A helical minibinder against molybdenum cofactor biosynthesis protein B

The target is bacterial molybdenum cofactor biosynthesis protein B, and the binder is a 90-residue helical minibinder.

Target sequence: MRVAVLTVSDSVAAGKRQDRSGDVIVEWARARGLEVTAREVVPDESDVIAQALARLADEDRADLILSTGGTGLAPRDVTPEATRAVIEREAPGIAEAIRAAHREAVPRSMLSRGVAGVRGSALIVNLPGSPKAVSEALAVLDPVVQHAVDLLKGAVTDHDSAARGE
Starting design: MRKKLRRLALGVFEQASKRVRGMLKDRERQEEGLLILFKKLQQAADLAYRFGKEHGASPEEAIEVLEEALEEAIREAEEALRRLKEEEDA

Structure prediction before any mutation:
Amino acid sequence: MRVAVLTVSDSVAAGKRQDRSGDVIVEWARARGLEVTAREVVPDESDVIAQALARLADEDRADLILSTGGTGLAPRDVTPEATRAVIEREAPGIAEAIRAAHREAVPRSMLSRGVAGVRGSALIVNLPGSPKAVSEALAVLDPVVQHAVDLLKGAVTDHDSAARGE
Amino acid sequence: MRKKLRRLALGVFEQASKRVRGMLKDRERQEEGLLILFKKLQQAADLAYRFGKEHGASPEEAIEVLEEALEEAIREAEEALRRLKEEEDA
């Protein structure tokens, strides 16, 4: 499974902060022996976010695209809207599971507007913006994400390879 | 070929999005207009792909269909953008 990381943050994009949340994603991928094929930082602008997500999926650079940031209620938080414009099919159970796993920490969990969905053969998942929230969301994804990617690749592969003789 | 047509449409979106940001001043309307434009240009790419697939089109023919579909998509998006601009000016 190949992983792309997209950090959505005005301050990181301007060079004013370190990308700690992106670091957590890369460390998670490395701990699992996964290849990180792209790591990008963009400002909180819907056109820039949508372009980056679509390009990562369409260039076939990753099977899993993980974004971090821009999922709250602040006026510049537009990652979910940009992601909805990019995806072909929503996978709402993933986003629901991320929110549900931490509902006892109610204020942050209930305010998250992150989405997950499919574009081509890539799974795109919005993660929250803080390193701790990213780590918690990755723990929710960890048991299922390889199977989800395998289904996307298997369905396309089985359809495209109808001559498997099964 | 679908990915190639989509990539070309992304290039058009990148150029056109700068104009949307210059036309609309309210951020909420900007974001709405940009996503309308993005969706219509992506639909144009998918239309060109389906046409090429149905008719056995060469890559050059599929690109010509794409260019026509993108022009129509821009005209349709411009109609929606004008409504957003009128709301902003009201």

The binder met the target with its first two helices. On the target, the site joined a small nonpolar patch (Ala50, Ala54, Ala82, Ala85 and Val86) to a largely acidic surround of Glu45, Asp47, Asp58, Asp60 and Glu88, with Arg76 and Arg119 as positive exceptions. In the starting design, binder Phe38 and Leu35 covered the patch, while Arg6, Arg21 and Arg27 formed salt bridges with the acids. The third helix had no listed contact. All structures here are modelled, and the changes in binding are what a computation predicts, not what anyone observed. Each mutant below was compared with the parent, meaning the best design up to that point.

1. The first mutant combined K4R, L8F and R19E, all on helix 1 of the binder. None of the three original side chains had a steady contact with the target. K4R kept the positive charge, L8F exchanged an aliphatic side chain for an aromatic one, and R19E reversed a charge. The calculation strongly disfavored the combination, and the parent was kept. The mutant could not be placed reliably against the target, so no new contacts can be read. The old contacts do not explain the loss, nor can it be assigned to any one of the three.

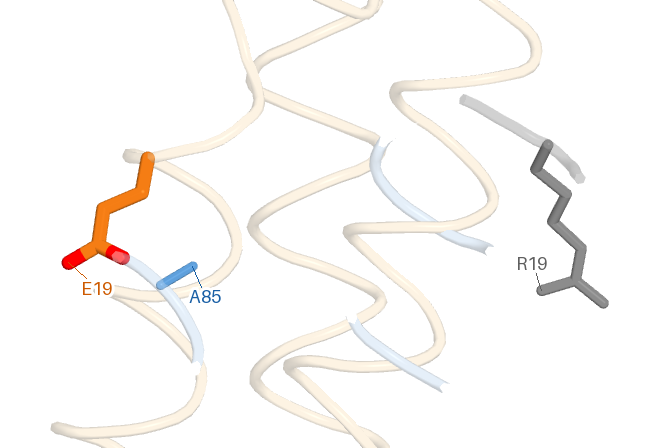
Close-up of R19E laid onto the parent's pose, with target residue Ala85 drawn; the old side chain is gray, the new one orange and the target's residue blue. These views use one predicted model apiece and draw its polar contacts as dashes; a bond that most other predictions lack is treated as absent in the text.

2. The next mutant paired R27E with F38D, both on helix 2. Arg27 hydrogen-bonded through its side chain to the backbone of target Asp44 and Arg76, formed a salt bridge with Glu45 and lay against Arg76. Phe38 sat on the nonpolar patch, touching Ala50, Ala54, Ala85 and Val86. A large loss in binding was predicted, and the parent stayed. Its modelled position was too uncertain to yield contacts. Both changes look unfavorable on charge grounds, since one set a negative side chain near Glu45 and the other put a charge on a nonpolar surface, but the pair does not show which mattered more.

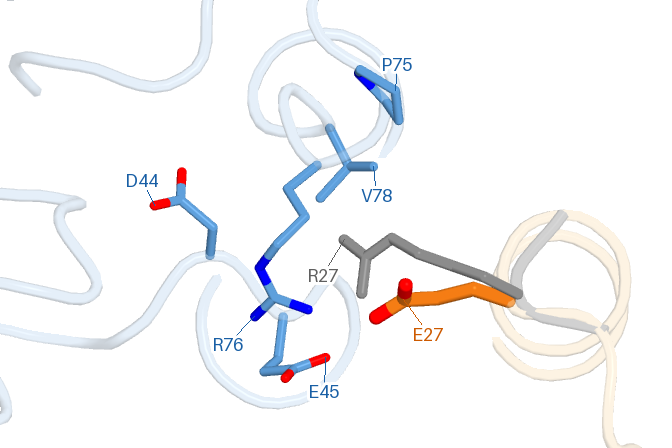
Close-up of R27E laid onto the parent's pose, with target residues Asp44, Glu45, Pro75, Arg76 and Val78 drawn.

3. Two substitutions on helix 3, E68R and A73K, were then made together. Neither Glu68 nor Ala73 had a steady contact with the target. The mutant was predicted to bind more tightly, and it became the new parent, carrying both substitutions forward. Arg68 and Lys73 still made no steady contact, and elsewhere binder Lys3 no longer lay against Asp58. The listed contacts therefore give no reason for the gain, which belongs to the pair as tested.

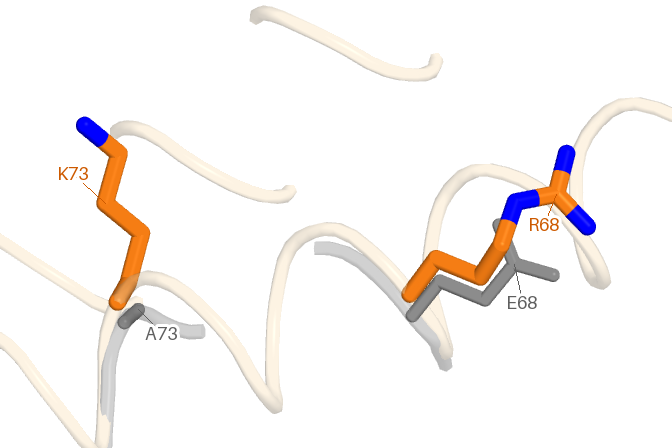
Close-up of E68R and A73K, with no target residue close enough to be drawn.

4. R6K changed a single residue on helix 1. Arg6 lay against target Asp58, formed salt bridges with Asp58 and Glu88, and sat near the like charge of Arg119. The calculation disfavored the substitution, and the parent was retained. Lys6 kept every one of those contacts, and binder Glu14 even settled against Gln51. The predicted loss is thus not explained by the contacts.

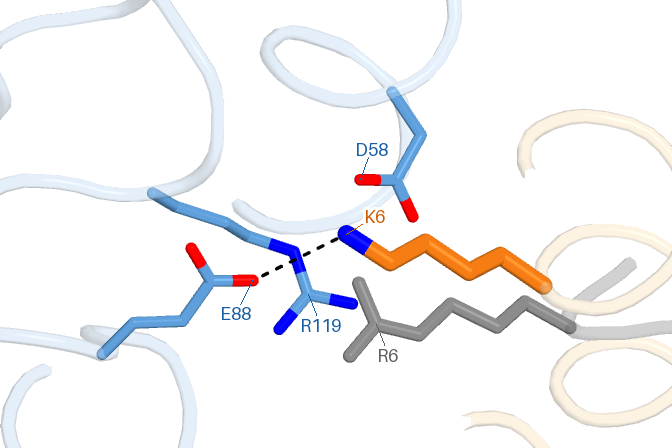
Close-up of R6K, with target residues Asp58, Glu88 and Arg119 drawn.

5. E14Y on helix 1 was combined with F38Y on helix 2. Glu14 made only a slight contact with target Gln51, whereas Phe38 covered Ala50, Ala54, Ala85 and Val86. The double mutant was predicted to bind much more weakly, so the parent did not change. No trustworthy placement emerged for either tyrosine. One possible factor is the hydroxyl that F38Y brought to a nonpolar patch, but E14Y was present too, and the two effects cannot be separated.

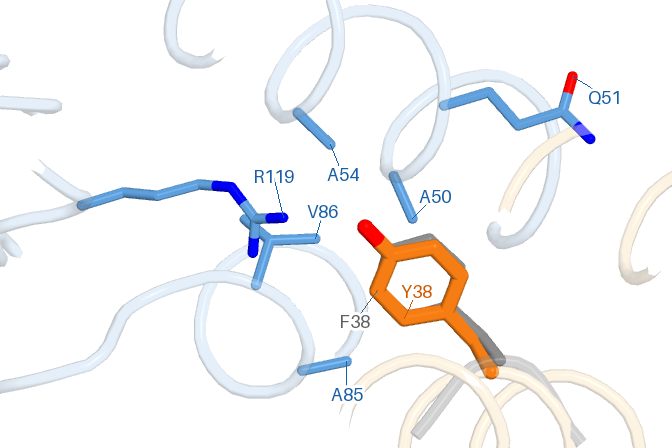
Close-up of F38Y, with target residues Ala50, Gln51, Ala54, Ala85, Val86 and Arg119 drawn.

6. R2I, near the start of helix 1, was joined to K39H on helix 2. Arg2 formed a salt bridge with target Glu88, and Lys39 lay against Ala85. A severe predicted loss followed, and the parent was kept. Neither Ile2 nor His39 held a steady contact. Binder Glu14, Arg21 and Glu31 picked up contacts with Gln51, Glu45 and Val78, evidently without making up the difference. Isoleucine has no charge with which to pair with Glu88, which may be part of the reason, though the share due to K39H is unknown.

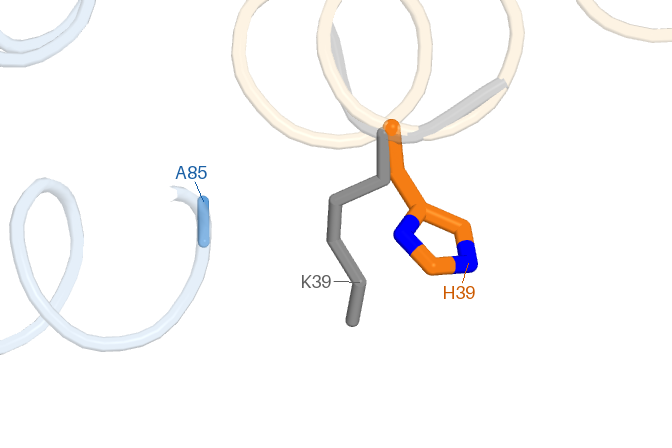
Close-up of K39H, with target residue Ala85 drawn.

7. S17D was a lone substitution on helix 1, where Ser17 just reached target Asp47. Binding was predicted to weaken greatly, leaving the parent in place. The model gave no dependable position for the mutant. A likely reason is repulsion, because the new aspartate would have brought a second negative charge close to Asp47.

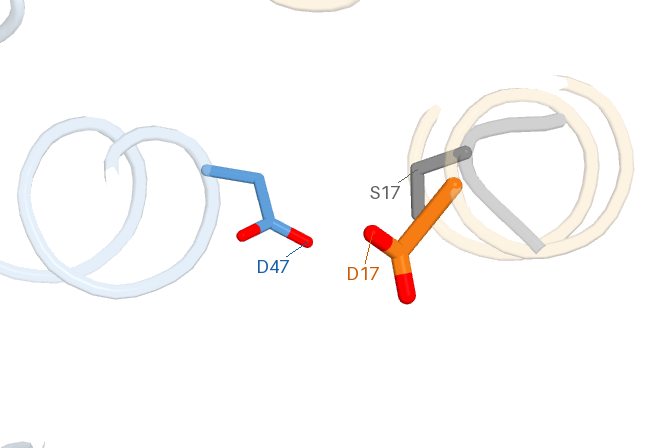
Close-up of S17D laid onto the parent's pose, with target residue Asp47 drawn.

8. R7I replaced a charged residue on helix 1 that had no steady contact with the target. The calculation favored this mutant, which became the parent, now carrying R7I along with E68R and A73K. Ile7 lay against Asp58 and Glu59. Nearby, Lys3 gained a salt bridge with Asp60, the backbone of Leu10 a hydrogen bond to Gln51, and Arg21 a contact with Glu45, while Arg6 gave up its salt bridge with Asp58. The added contacts may account for the gain, although several changed at once.

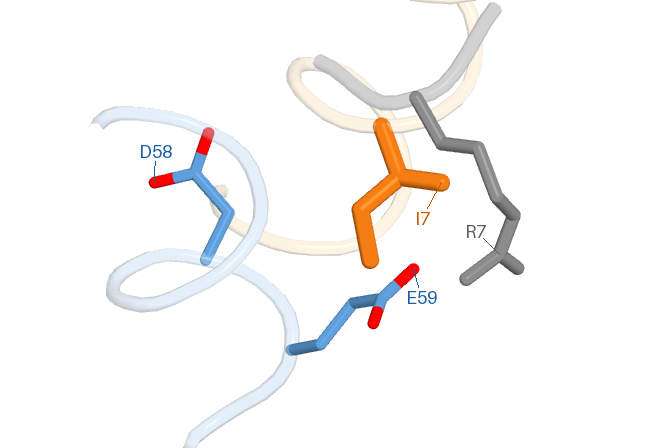
Close-up of R7I, with target residues Asp58 and Glu59 drawn.

9. R6K returned on the new parent, this time with Q42M on helix 2. Arg6 now touched both Asp58 and Arg119 of the target, kept its salt bridge with Glu88 and still faced the like charge of Arg119. Gln42 hydrogen-bonded to Arg119. The pair brought a large predicted loss, and the parent was unchanged. Lys6 held Asp58 and Glu88 but no longer lay against Arg119, and Met42 only grazed that same arginine. Methionine's side chain cannot replace the hydrogen bond of glutamine, a plausible part of the cost.

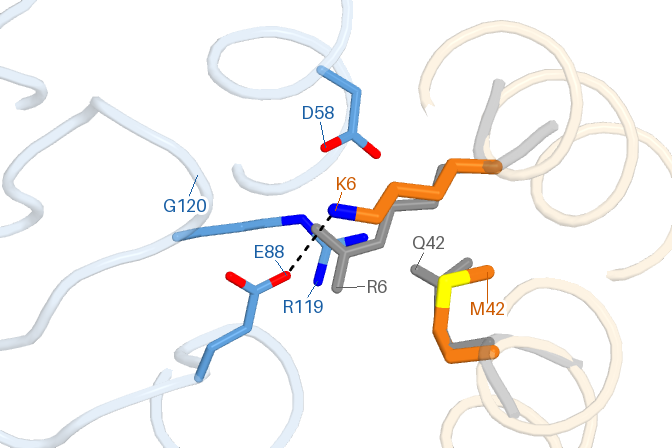
Close-up of R6K and Q42M, with target residues Asp58, Glu88, Arg119 and Gly120 drawn.

10. R6K was next made alone on this parent, where Arg6 had the contacts just described. It was predicted to bind more weakly, though the drop was smaller than for the pair, and the parent stayed. Lys6 kept the salt bridge with Glu88 and the contact with Asp58, but lost the one with Arg119. That lost contact may explain the result here, but not the earlier one, in which lysine had kept all its contacts.

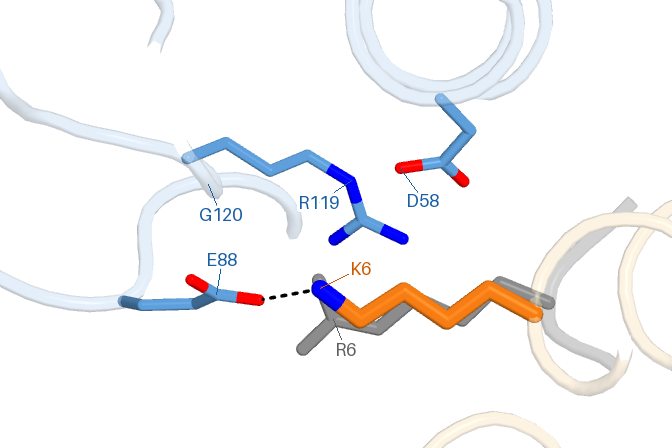
Close-up of R6K alone, with target residues Asp58, Glu88, Arg119 and Gly120 drawn.

11. Q42M was likewise made alone, removing the glutamine that hydrogen-bonded to target Arg119. This too gave a predicted loss of ordinary size, and the parent was retained. Met42 made only a glancing contact with Arg119, consistent with the missing hydrogen bond being what hurt. Since each single substitution was disfavored, and the pair more so, both probably contributed to the pair's loss.

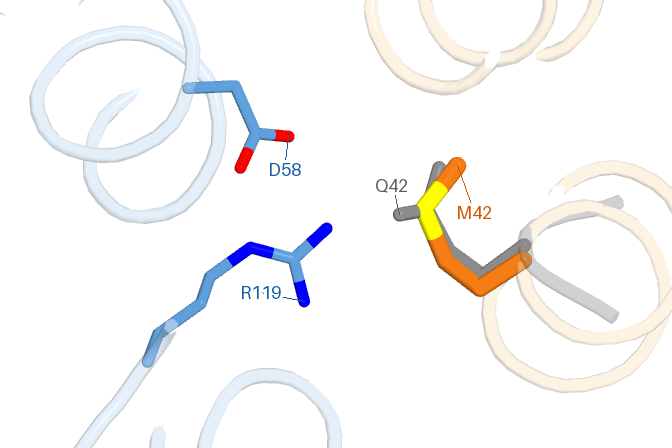
Close-up of Q42M alone, with target residues Asp58 and Arg119 drawn.

12. E14P placed a proline within helix 1, at a position where Glu14 made slight contact with target Gln51. The calculation disfavored it heavily, and the parent remained. Pro14 touched Gln51 as lightly as before, but Arg6 lost its contact with Arg119 and the backbone of Leu10 its hydrogen bond to Gln51. Proline fits poorly inside most helices, so a disturbed helix is a reasonable inference.

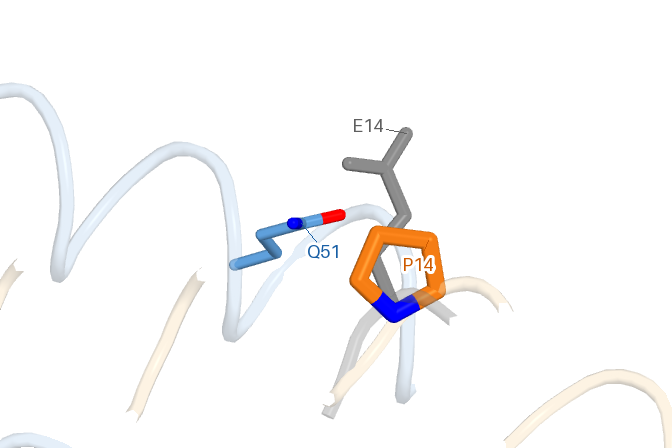
Close-up of E14P, with target residue Gln51 drawn.

13. Three substitutions came together: R6K on helix 1, L24F in the loop between helices 1 and 2, and L34P on helix 2. Arg6 had the contacts with Asp58, Glu88 and Arg119 given above, Leu24 had none that were steady, and Leu34 lay against target Asp47. The mutant was predicted to bind more tightly, and all three substitutions passed into the new parent. Lys6 again gave up Arg119, Phe24 touched nothing steadily, and Pro34 stayed against Asp47. Glu14 gained a hydrogen bond and closer contact with Gln51, and Ser17 a hydrogen bond to Asp47. Against this, Arg21 and Arg27 lost salt bridges with Glu45, and the Leu10 backbone its bond to Gln51. Because R6K alone had been unfavorable, the gain probably depended on L24F, L34P or the combination; which one is unresolved.

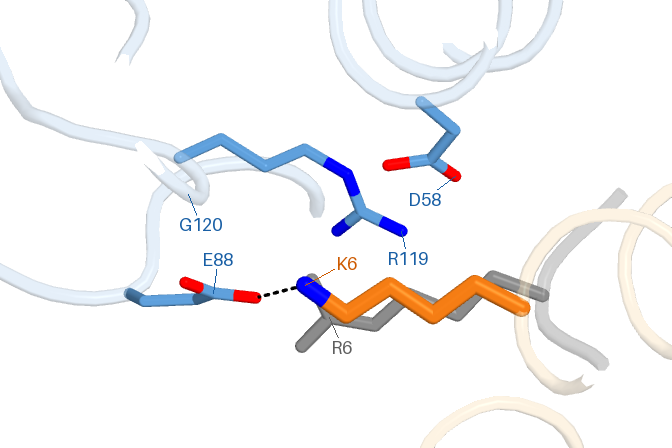
Close-up of R6K in the triple mutant, with target residues Asp58, Glu88, Arg119 and Gly120 drawn.

14. K6R reversed one of those three substitutions. Lys6 lay against target Asp58, formed a salt bridge with Glu88 and sat near the like charge of Arg119. Predicted binding was essentially unchanged, and the parent kept its lysine. Arg6 recovered its contact with Arg119 and retained the others. Both side chains carry the positive charge that pairs with Glu88, which may be why either served in this setting.

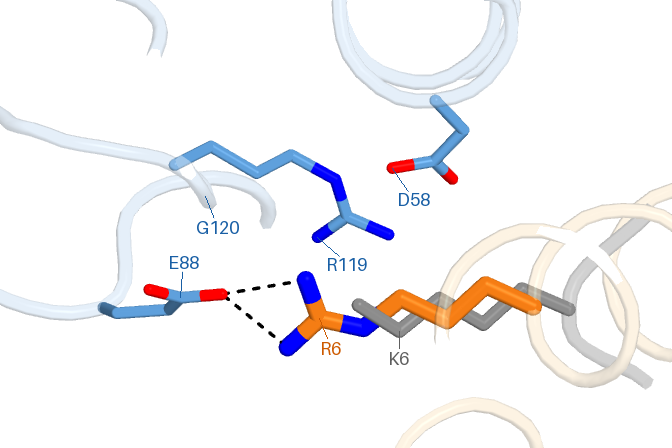
Close-up of K6R, with target residues Asp58, Glu88, Arg119 and Gly120 drawn.

15. Q42W put a large aromatic residue on helix 2 in place of the glutamine that hydrogen-bonded to target Arg119. Binding was predicted to be far weaker, and the parent stood. Trp42 lay against Glu88 and Arg119, but the hydrogen bond was gone, Ile7 lost its contact with Asp58, and Lys6 was no longer near Arg119. As with methionine, the lost hydrogen bond is a likely factor, and the bulk of tryptophan may have added to it.

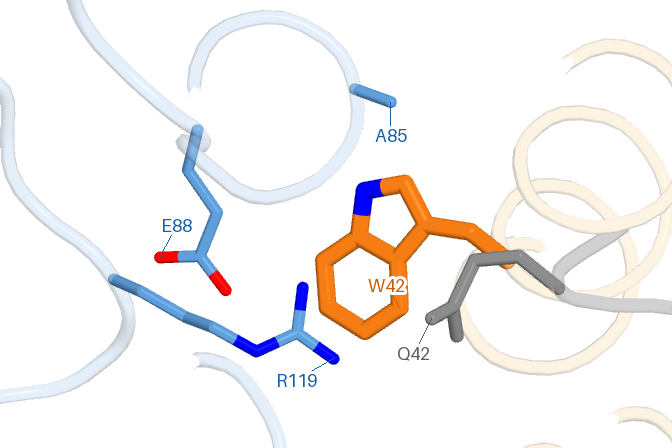
Close-up of Q42W, with target residues Ala85, Glu88 and Arg119 drawn.

The best design overall was therefore the triple mutant's sequence, which carried R6K, R7I, L24F, L34P, E68R and A73K. It was predicted to bind far more tightly than the starting design.

Final design: MRKKLKILALGVFEQASKRVRGMFKDRERQEEGPLILFKKLQQAADLAYRFGKEHGASPEEAIEVLERALEEKIREAEEALRRLKEEEDA

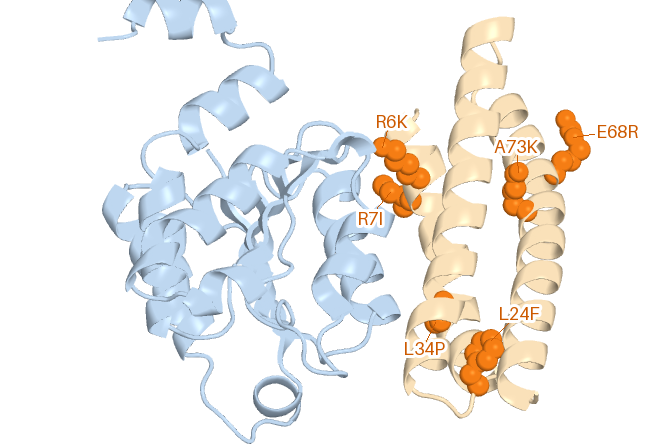
The whole final complex, with the target in pale blue, the binder in pale orange and the side chains that differ from the start as orange spheres.

What this target wants, according to the predictions, is a two-helix surface that is nonpolar at its center and mostly positive around it. Binder Phe38 and Leu35 fill the center, against the target's alanines, Val86 and the neighboring Ser46 and Glu81. Both mutants that altered Phe38 did badly, though each carried a second change, so keeping a purely nonpolar aromatic there is sensible rather than proven. At position 6 a positive side chain suits Glu88 and Asp58; arginine was preferred in the earlier parents, and lysine was its equal in the last. Position 7 favors isoleucine over arginine.

Position 42 gives the clearest lesson: glutamine, hydrogen-bonded to target Arg119, was predicted to be better than either methionine or tryptophan. Position 17 should stay small and uncharged beside Asp47, and aspartate is to be avoided. Arg27, facing Glu45 and the backbone of Asp44, is best left positive, though its one replacement was tested only alongside another. Proline is to be avoided at position 14, yet it was tolerated at position 34 within a favorable combination, so its effect depends on where it falls. Finally, E68R and A73K were favored together without touching the target, a reminder that contacts alone do not account for every predicted gain.